Nanobody swaps against a MIP18 family-like domain-containing protein

The target, a MIP18 family-like domain-containing protein: MAEEIQLIDALKQVIDPELMVNIVDLGLVYDIAQEEEGVVQVQMTLTSPACPAGPQIISQAKMALEGVEDVNEAKIELVMSPPWSPERMTDDARDQLGIF

The starting nanobody binder, numbered sequentially along its chain: QVQLVESGGGLVQAGGSLRLSCAASGITSSINLNGWYRQAPGKERELVAGIKVRGGNTYYADSVKGRFTISRDNAKNTVYLQMNSLKPEDTAVYYCAALEVSRPIEYYWGQGTQVTVSS

Co-folded model of the target and the binder:
């Protein structure tokens, strides 16, 4: 099984191209679970239901996780509940976007 | 609240250049990012380039890196897209966007400007 920090670090490589902030610091990743046979399940959301970059972000998250040693397959589940909100962002993400 | 008006589109031969402009009016103080998107007929709208209002960091799609440059004039609330070395594949309606970080993210769109690149 991969270490959880390796999975988080991989997801931090995924940048929301519209906001130019990684998806972990945006608070888009709701849950990470590891299953048998190197399967990783991720529940994540988008900053808006209308986000045009959604498919790109999901694809990049899957690819980033599948690049981690001991990960054979990553499955990304897009969830809209609870809805994303700016409070989920880290302080670093707020600083990068100029939000106080 | 925010109105965006694009200009600068047109017909150009492959290898040519165009500069798109996007003038913003209304309540612009809450806008955190600007972007240029494009949509060809029958295709999904795609992000081409983005710029942070604060700090000026930029993003470019791989298909346009090295050829397109986004910039912003803060005093005029105007965003530009310089498009060089144009290819027929760049043919699309180009949309200016402004993004407000809120719950959810708010998108403001211009009307679009046609760019046509002939071979």
């Amino acid at each position: 099984m991969a270490e959880e920090i390796q999975l988080i670090d991989a997801l931090k490589q995924v940048i929301d191209p519209e906001l130019m902030v990684n998806i972990v610091d945006l608070g888009l990743v709701y849950d990470i679970a590891q299953e048998e046979e190197g399967v990783v399940q991720v529940q994540m959301t988008l900053t808006s239901p209308a986000c045009p970059a959604g498919p790109q972000i999901i694809s990049q998250a899957k690819m980033a996780l599948e690049g981690v040693e001991d990960v054979n397959e990553a499955k990304i589940e897009l969830v809209m509940s609870p809805p994303w909100s700016p409070e989920r962002m880290t302080d670093d993400a707020r600083d990068q976007l100029g939000i106080f | 609240q925010v109105q965006l008006v694009e200009s600068g589109g047109g017909l150009v031969q492959a290898g040519g250049s165009l500069r798109l402009s996007c003038a913003a009016s209304g309540i612009t103080s809450s806008i955190n990012l600007n972007g240029w998107y494009r949509q060809a007929p029958g295709k999904e709208r795609e992000l081409v380039a983005g710029i942070k209002v604060r700090g000026g960091n930029t993003y470019y799609a791989d298909s346009v890196k090295g050829r397109f440059t986004i910039s912003r004039d803060n005093a005029k609330n105007t965003v530009y897209l310089q498009m060089n070395s144009l290819k027929p594949e760049d043919t699309a309606v180009y949309y200016c966007a402004a993004l407000e970080v809120s719950r959810p993210i708010e998108y403001y769109w211009g009307q679009g400007t046609q760019v046509t690149v002939s071979s």

All structures and binding outcomes here are computed predictions, not measurements.

Q: In the binder's CDR3, Pro104 rests against target Ser48 and Pro49. What does p.Pro104Gly do?

A: The swap is predicted to be advantageous and is carried forward. Gly104 only grazes target Trp84 and Pro86, but binder Lys52 gains a hydrogen bond to target Gln96. Removing proline's rigid ring may let the loop settle more comfortably.

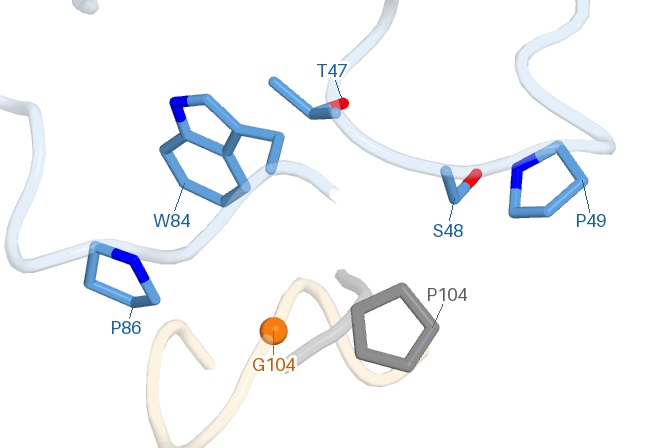
The swap p.Pro104Gly near target Ser48, Pro49, Trp84 and Pro86, with the old side chain gray, the new one orange and target residues blue. In every panel, a dashed line is a polar contact in that particular model; the description keeps to bonds found in a majority of the models.

Q: Binder Thr58 in CDR2 brushes target Met20, while Arg103 skims target Ser85 and Pro86. How does p.Thr58Met + p.Arg103Trp compare with the best design so far?

A: The pair is predicted to be damaging and is dropped. Neither larger side chain finds a firm contact, and binder Lys52 loses its hydrogen bonds to target Gln96 and the Met20 backbone. That loss may explain the setback, though either swap could be responsible.

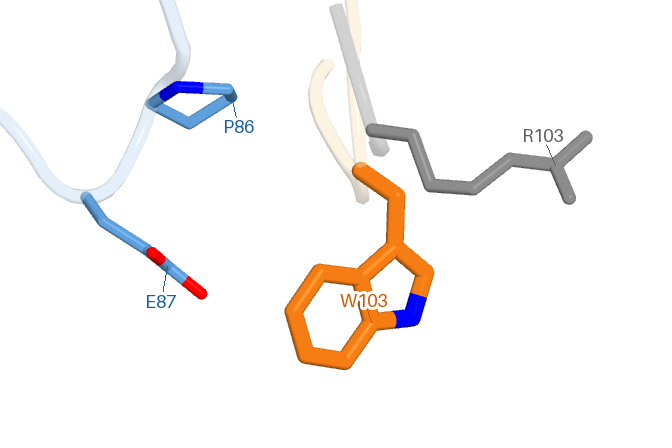
The swap p.Arg103Trp beside target Pro86 and Glu87.

Q: Binder Leu33 in CDR1 lies against target Leu19 and Leu97, and Thr58 is marginal. What follows from p.Leu33Ser + p.Thr58Gly?

A: The prediction is damaging, so neither stays. Ser33 hydrogen-bonds to the backbone of target Glu18, and Gly58 has no lasting contact. The polar bond may be poor compensation for lost hydrophobic packing.

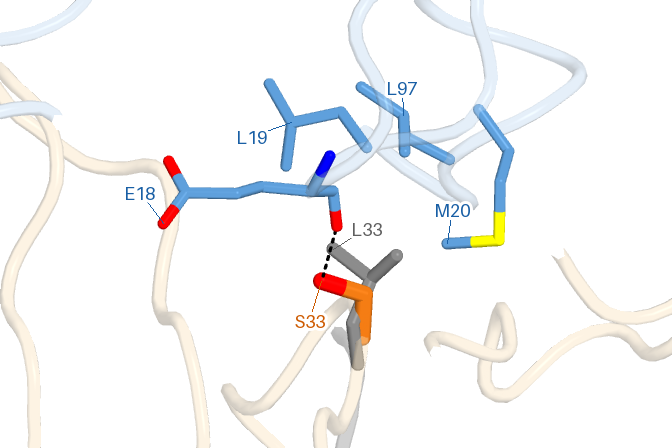
The swap p.Leu33Ser with target Glu18, Leu19 and Leu97.

Q: Binder Tyr59 in CDR2 covers target Pro17 and Met20. Tyr107 in CDR3 leans on target Glu18 and hydrogen-bonds to it. What about p.Tyr59Asn + p.Tyr107Phe?

A: This is predicted to be severely damaging and is discarded. The binder cannot be placed reliably, so its new contacts are unknown. Asparagine lacks the aromatic ring and phenylalanine the hydroxyl, and either loss could matter.

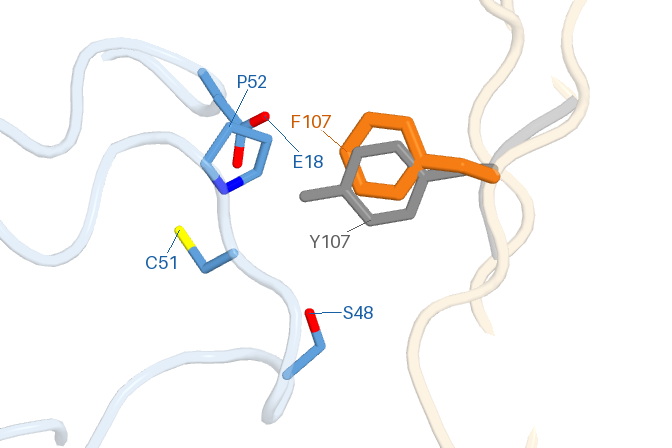
The swap p.Tyr107Phe, overlaid on the earlier pose, with target Glu18 and Pro52.

Q: Binder Leu33 touches target Leu19 and Leu97, while Ile105 in CDR3 nestles against target Leu19, Thr47 and Trp84. How does p.Leu33Gly + p.Ile105Met fare?

A: Predicted to be damaging, it is set aside. Gly33 makes no lasting contact, and Met105 keeps target Leu19 and Thr47 but loses Trp84. Both setbacks involving position 33 remove a hydrophobic side chain, which suggests one is useful there, although neither trial isolates it.

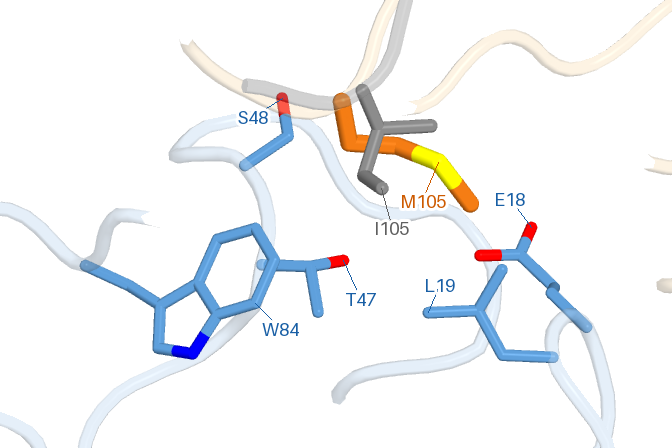
The swap p.Ile105Met among target Leu19, Thr47 and Trp84.

Q: Binder Val101 in CDR3 meets target Pro86 and Ile99, and Tyr107 bonds to target Glu18. What is expected of p.Val101Tyr + p.Tyr107Phe?

A: The pair is predicted to be highly damaging and is dropped, with no trustworthy placement of the binder. Tyrosine may crowd position 101. However, both severe setbacks share Phe107, which casts suspicion on the missing hydroxyl.

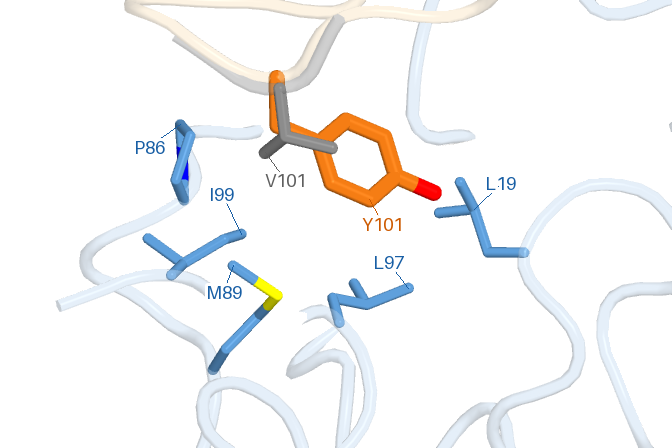
The swap p.Val101Tyr, overlaid on the earlier pose, near target Pro86 and Ile99.

Q: Binder Leu33 contacts target Leu19 and Leu97, and Val101 contacts target Pro86 and Ile99. Where does p.Leu33Val + p.Val101Ile lead?

A: Together they are predicted to be advantageous, and both are kept. Val33 lies against target Leu19 and Met20, while Ile101 retains valine's contacts and adds target Leu97. One side chain shrinks as the other grows, plausibly giving a better fit to this hydrophobic patch.

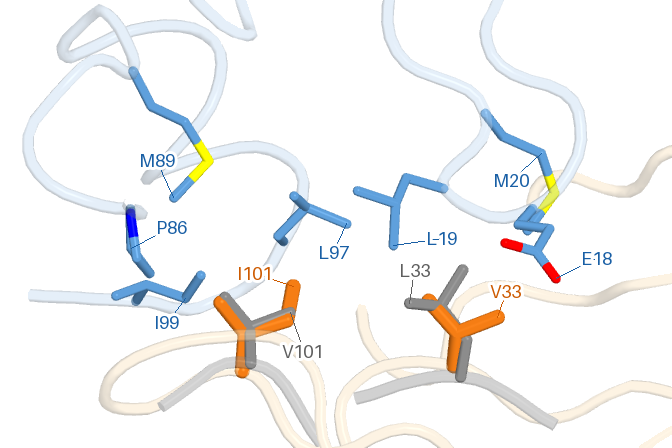
The swaps p.Leu33Val + p.Val101Ile with target Leu19, Met20, Pro86, Leu97 and Ile99.

Q: Binder Gly104 grazes target Pro86, and Ile105 sits against target Leu19, Thr47 and Trp84. What does p.Gly104Ser + p.Ile105Phe do?

A: It is predicted to be tolerated, with no real change, and is not adopted. Ser104 stays peripheral, while Phe105 keeps isoleucine's partners and adds target Ser48. Binder Arg54 loses its hydrogen bond to the target Asp95 backbone, so gains and losses may cancel.

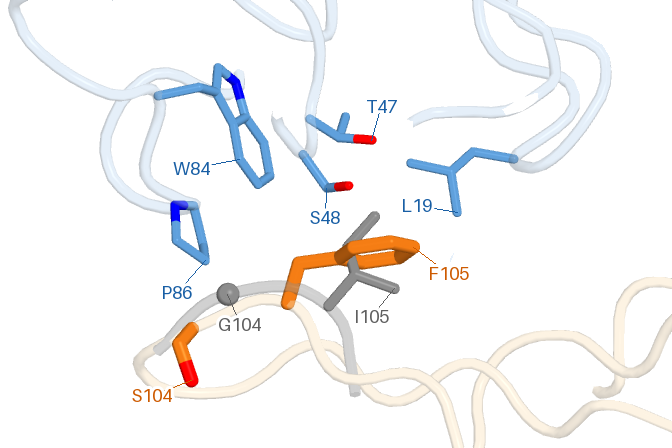
The swaps p.Gly104Ser + p.Ile105Phe near target Leu19, Thr47, Ser48, Trp84 and Pro86.

Q: Binder Lys52 in CDR2 lies along target Met20 and hydrogen-bonds to its backbone and to target Gln96. Ile105 touches target Leu19, Thr47 and Trp84. How does p.Lys52Leu + p.Ile105Val compare?

A: The predicted effect is advantageous, making this the best design so far. Leu52 gives up the hydrogen bonds but fits against target Met20, Gln96 and Leu97, while Val105 retains only target Thr47. Leucine may suit this largely nonpolar spot better than a charge does, though the swaps are not tested separately.

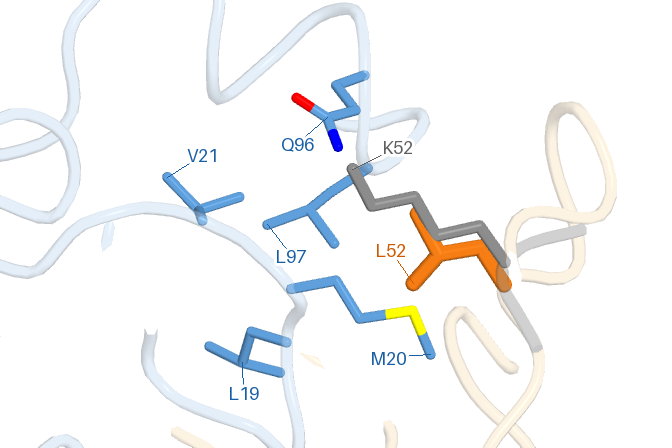
The swap p.Lys52Leu among target Met20, Gln96 and Leu97.

Q: Binder Ile51 in CDR2 only brushes target Met20. Tyr107 bonds to target Glu18 and lies against it and target Pro52. What comes of p.Ile51Asp + p.Tyr107Thr?

A: These swaps are predicted to be severely damaging and are abandoned. No dependable binding arrangement emerges. Threonine is probably too short to place its hydroxyl as tyrosine does, and aspartate could disturb the nanobody's fold at a usually inward-facing position.

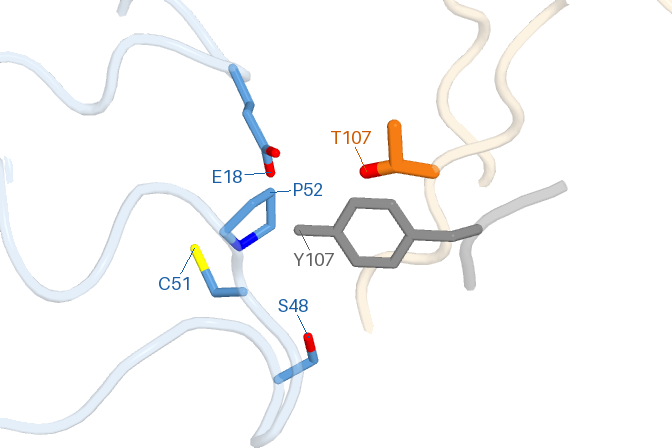
The swap p.Tyr107Thr near target Glu18 and Pro52.

Q: In CDR3, binder Ser102 skims target Pro86, and Arg103 skims target Trp84, Ser85 and Pro86. What is the effect of p.Ser102Val + p.Arg103Glu?

A: The pair is predicted to be tolerated, leaving the best design so far in place. Both new residues touch the target as lightly as the old ones, which probably explains why even a charge reversal matters so little.

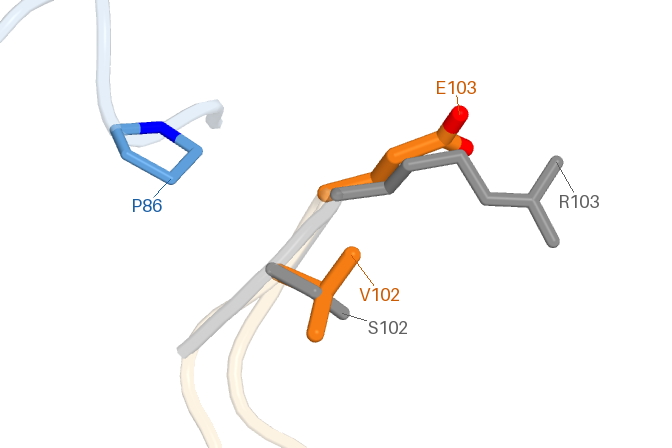
The swaps p.Ser102Val + p.Arg103Glu beside target Pro86.

Q: Binder Asn32 in CDR1 hydrogen-bonds to the backbone of target Leu97. What happens with p.Asn32Trp?

A: This swap is predicted to be damaging, so asparagine stays. Trp32 rests on target Gly98 without the hydrogen bond, and binder Arg54 loses its salt bridge to target Asp95. A small polar side chain seems to suit this backbone edge better than a bulky ring.

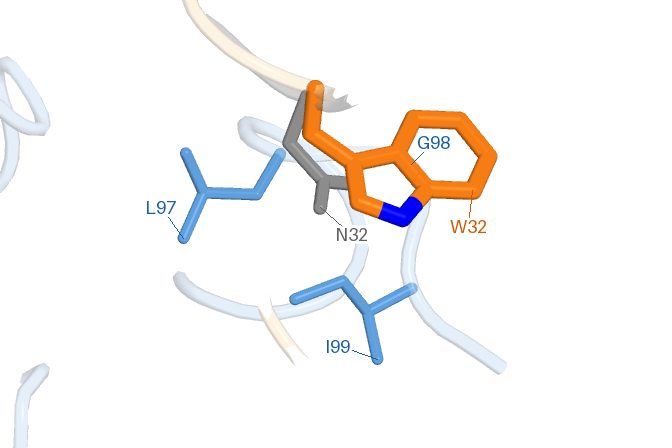
The swap p.Asn32Trp beside target Leu97, Gly98 and Ile99.

Q: Binder Tyr107 contacts target Glu18 and Pro52, hydrogen-bonding to the glutamate. How does p.Tyr107Asn fare?

A: It is predicted to be highly damaging and is rejected. Asn107 holds no lasting contact, and the binder's framework residues Tyr37 and Trp109 both lose target Pro52. This lone swap shows the importance of position 107 in the predictions. Taken with the phenylalanine and threonine variants, it suggests that both the ring's reach and its hydroxyl count.

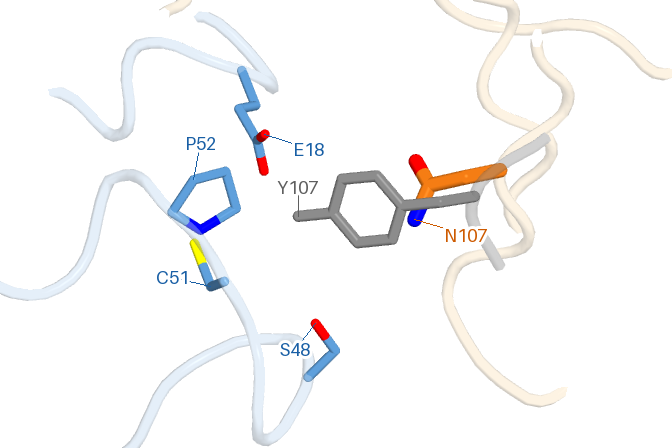
The swap p.Tyr107Asn with target Glu18, Cys51 and Pro52.

Q: Binder Ser102 and Arg103 lie lightly by target Pro86, with Arg103 also near target Trp84 and Ser85. What does p.Ser102Glu + p.Arg103Glu do?

A: The added negative charge is predicted to be tolerated, with no gain, and is not retained. The contacts stay faint, consistent with side chains that mostly face solvent.

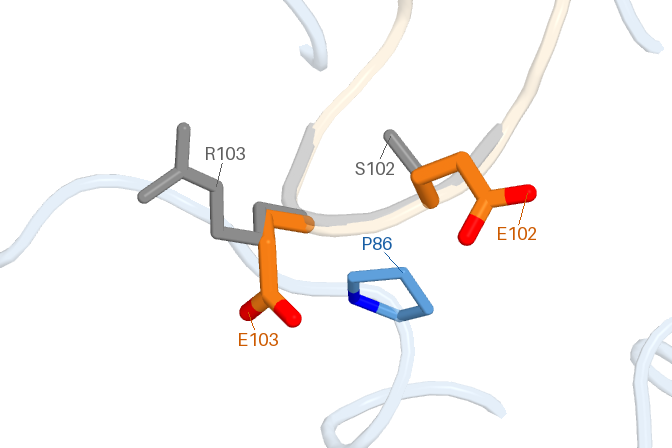
The swaps p.Ser102Glu + p.Arg103Glu beside target Pro86.

Q: Binder Ile51 grazes target Met20, while Ile101 touches target Pro86, Leu97 and Ile99. What follows from p.Ile51Lys + p.Ile101Val?

A: A damaging effect is predicted, and both isoleucines remain. Lys51 is still marginal, Val101 no longer reaches target Leu97, and binder Arg54 loses its hold on target Asp95. The shorter side chain at 101 may underfill the patch, but the charge at 51 could also be responsible.

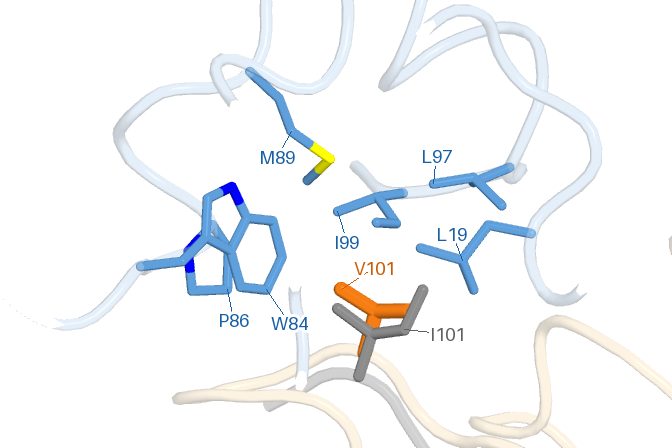
The swap p.Ile101Val near target Pro86, Leu97 and Ile99.

Q: Binder Gly50 in CDR2 hardly meets target Met20, and Val105 rests against target Thr47. How does p.Gly50Thr + p.Val105Thr compare?

A: The pair is predicted to be advantageous and is carried forward. Thr50 hydrogen-bonds to the backbone of target Pro17 and lies against target Glu18. Thr105 keeps valine's contact with target Thr47 and adds side-chain and backbone hydrogen bonds to it. Small hydroxyl-bearing residues appear to suit these loops, though the credit cannot be divided.

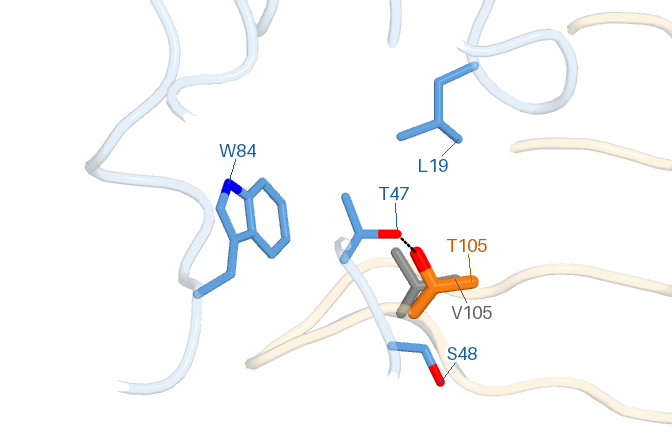
The swap p.Val105Thr with target Thr47 and Ser48.

Q: Binder Arg54 in CDR2 hydrogen-bonds to the target Asp95 backbone and touches target Gly98, while Ser102 skims target Pro86. What about p.Arg54Leu + p.Ser102Phe?

A: This is predicted to be tolerated, without improvement, and is not adopted. Leu54 only brushes target Asp95 through Gly98, and Phe102 stays peripheral. The arginine's hydrogen bond therefore looks dispensable, perhaps because it lies at the exposed rim.

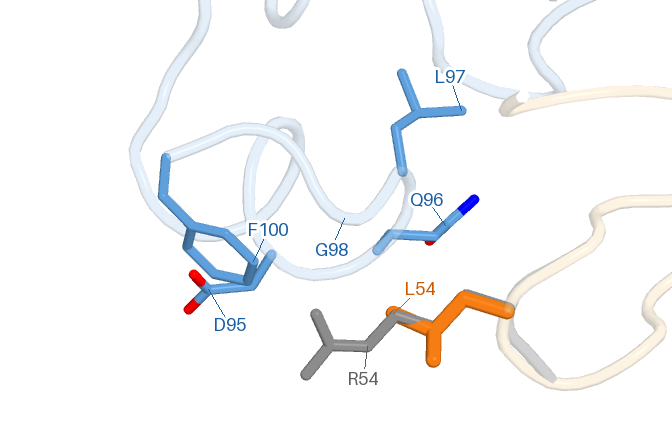
The swap p.Arg54Leu beside target Asp95, Gln96, Leu97 and Gly98.

The best design overall carries p.Leu33Val + p.Gly50Thr + p.Lys52Leu + p.Val101Ile + p.Pro104Gly + p.Ile105Thr. It is predicted to bind far better than the starting nanobody, with a confidently modelled interface.

Its sequence: QVQLVESGGGLVQAGGSLRLSCAASGITSSINVNGWYRQAPGKERELVATILVRGGNTYYADSVKGRFTISRDNAKNTVYLQMNSLKPEDTAVYYCAALEISRGTEYYWGQGTQVTVSS

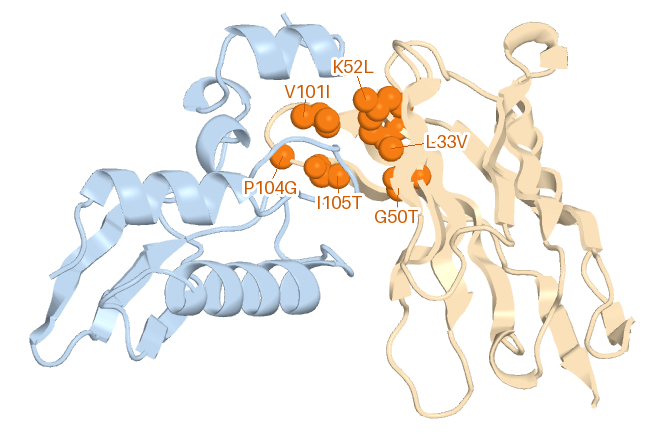
The final complex, with the target pale blue, the binder pale orange and side chains that differ from the start shown as orange spheres.

Above all, the predictions favor tyrosine at binder position 107, bonding to target Glu18 and lying against target Cys51 and Pro52. Binder Tyr37 also bonds to that glutamate, and both it and Trp109 contact the proline. Mid-sized hydrophobic side chains are favored nearby: binder Ile101 against target Leu19, Trp84, Leu97 and Ile99, and binder Leu52 against target Met20 and Gln96, with Tyr59 covering target Pro17 and Met20.

Small polar binder residues suit the target's loops and backbone edges: Asn32 at target Leu97, Thr50 at target Pro17 and Thr105 at target Thr47. Glycine is favored over proline at binder position 104, while 54, 102 and 103 accept varied chemistry.

The predictions argue most clearly against replacing binder Tyr107 or putting a bulky ring at 32. On the weaker evidence of paired swaps, they also disfavor a charge at 51, serine or glycine at 33, and the changes tried at 58 and 59.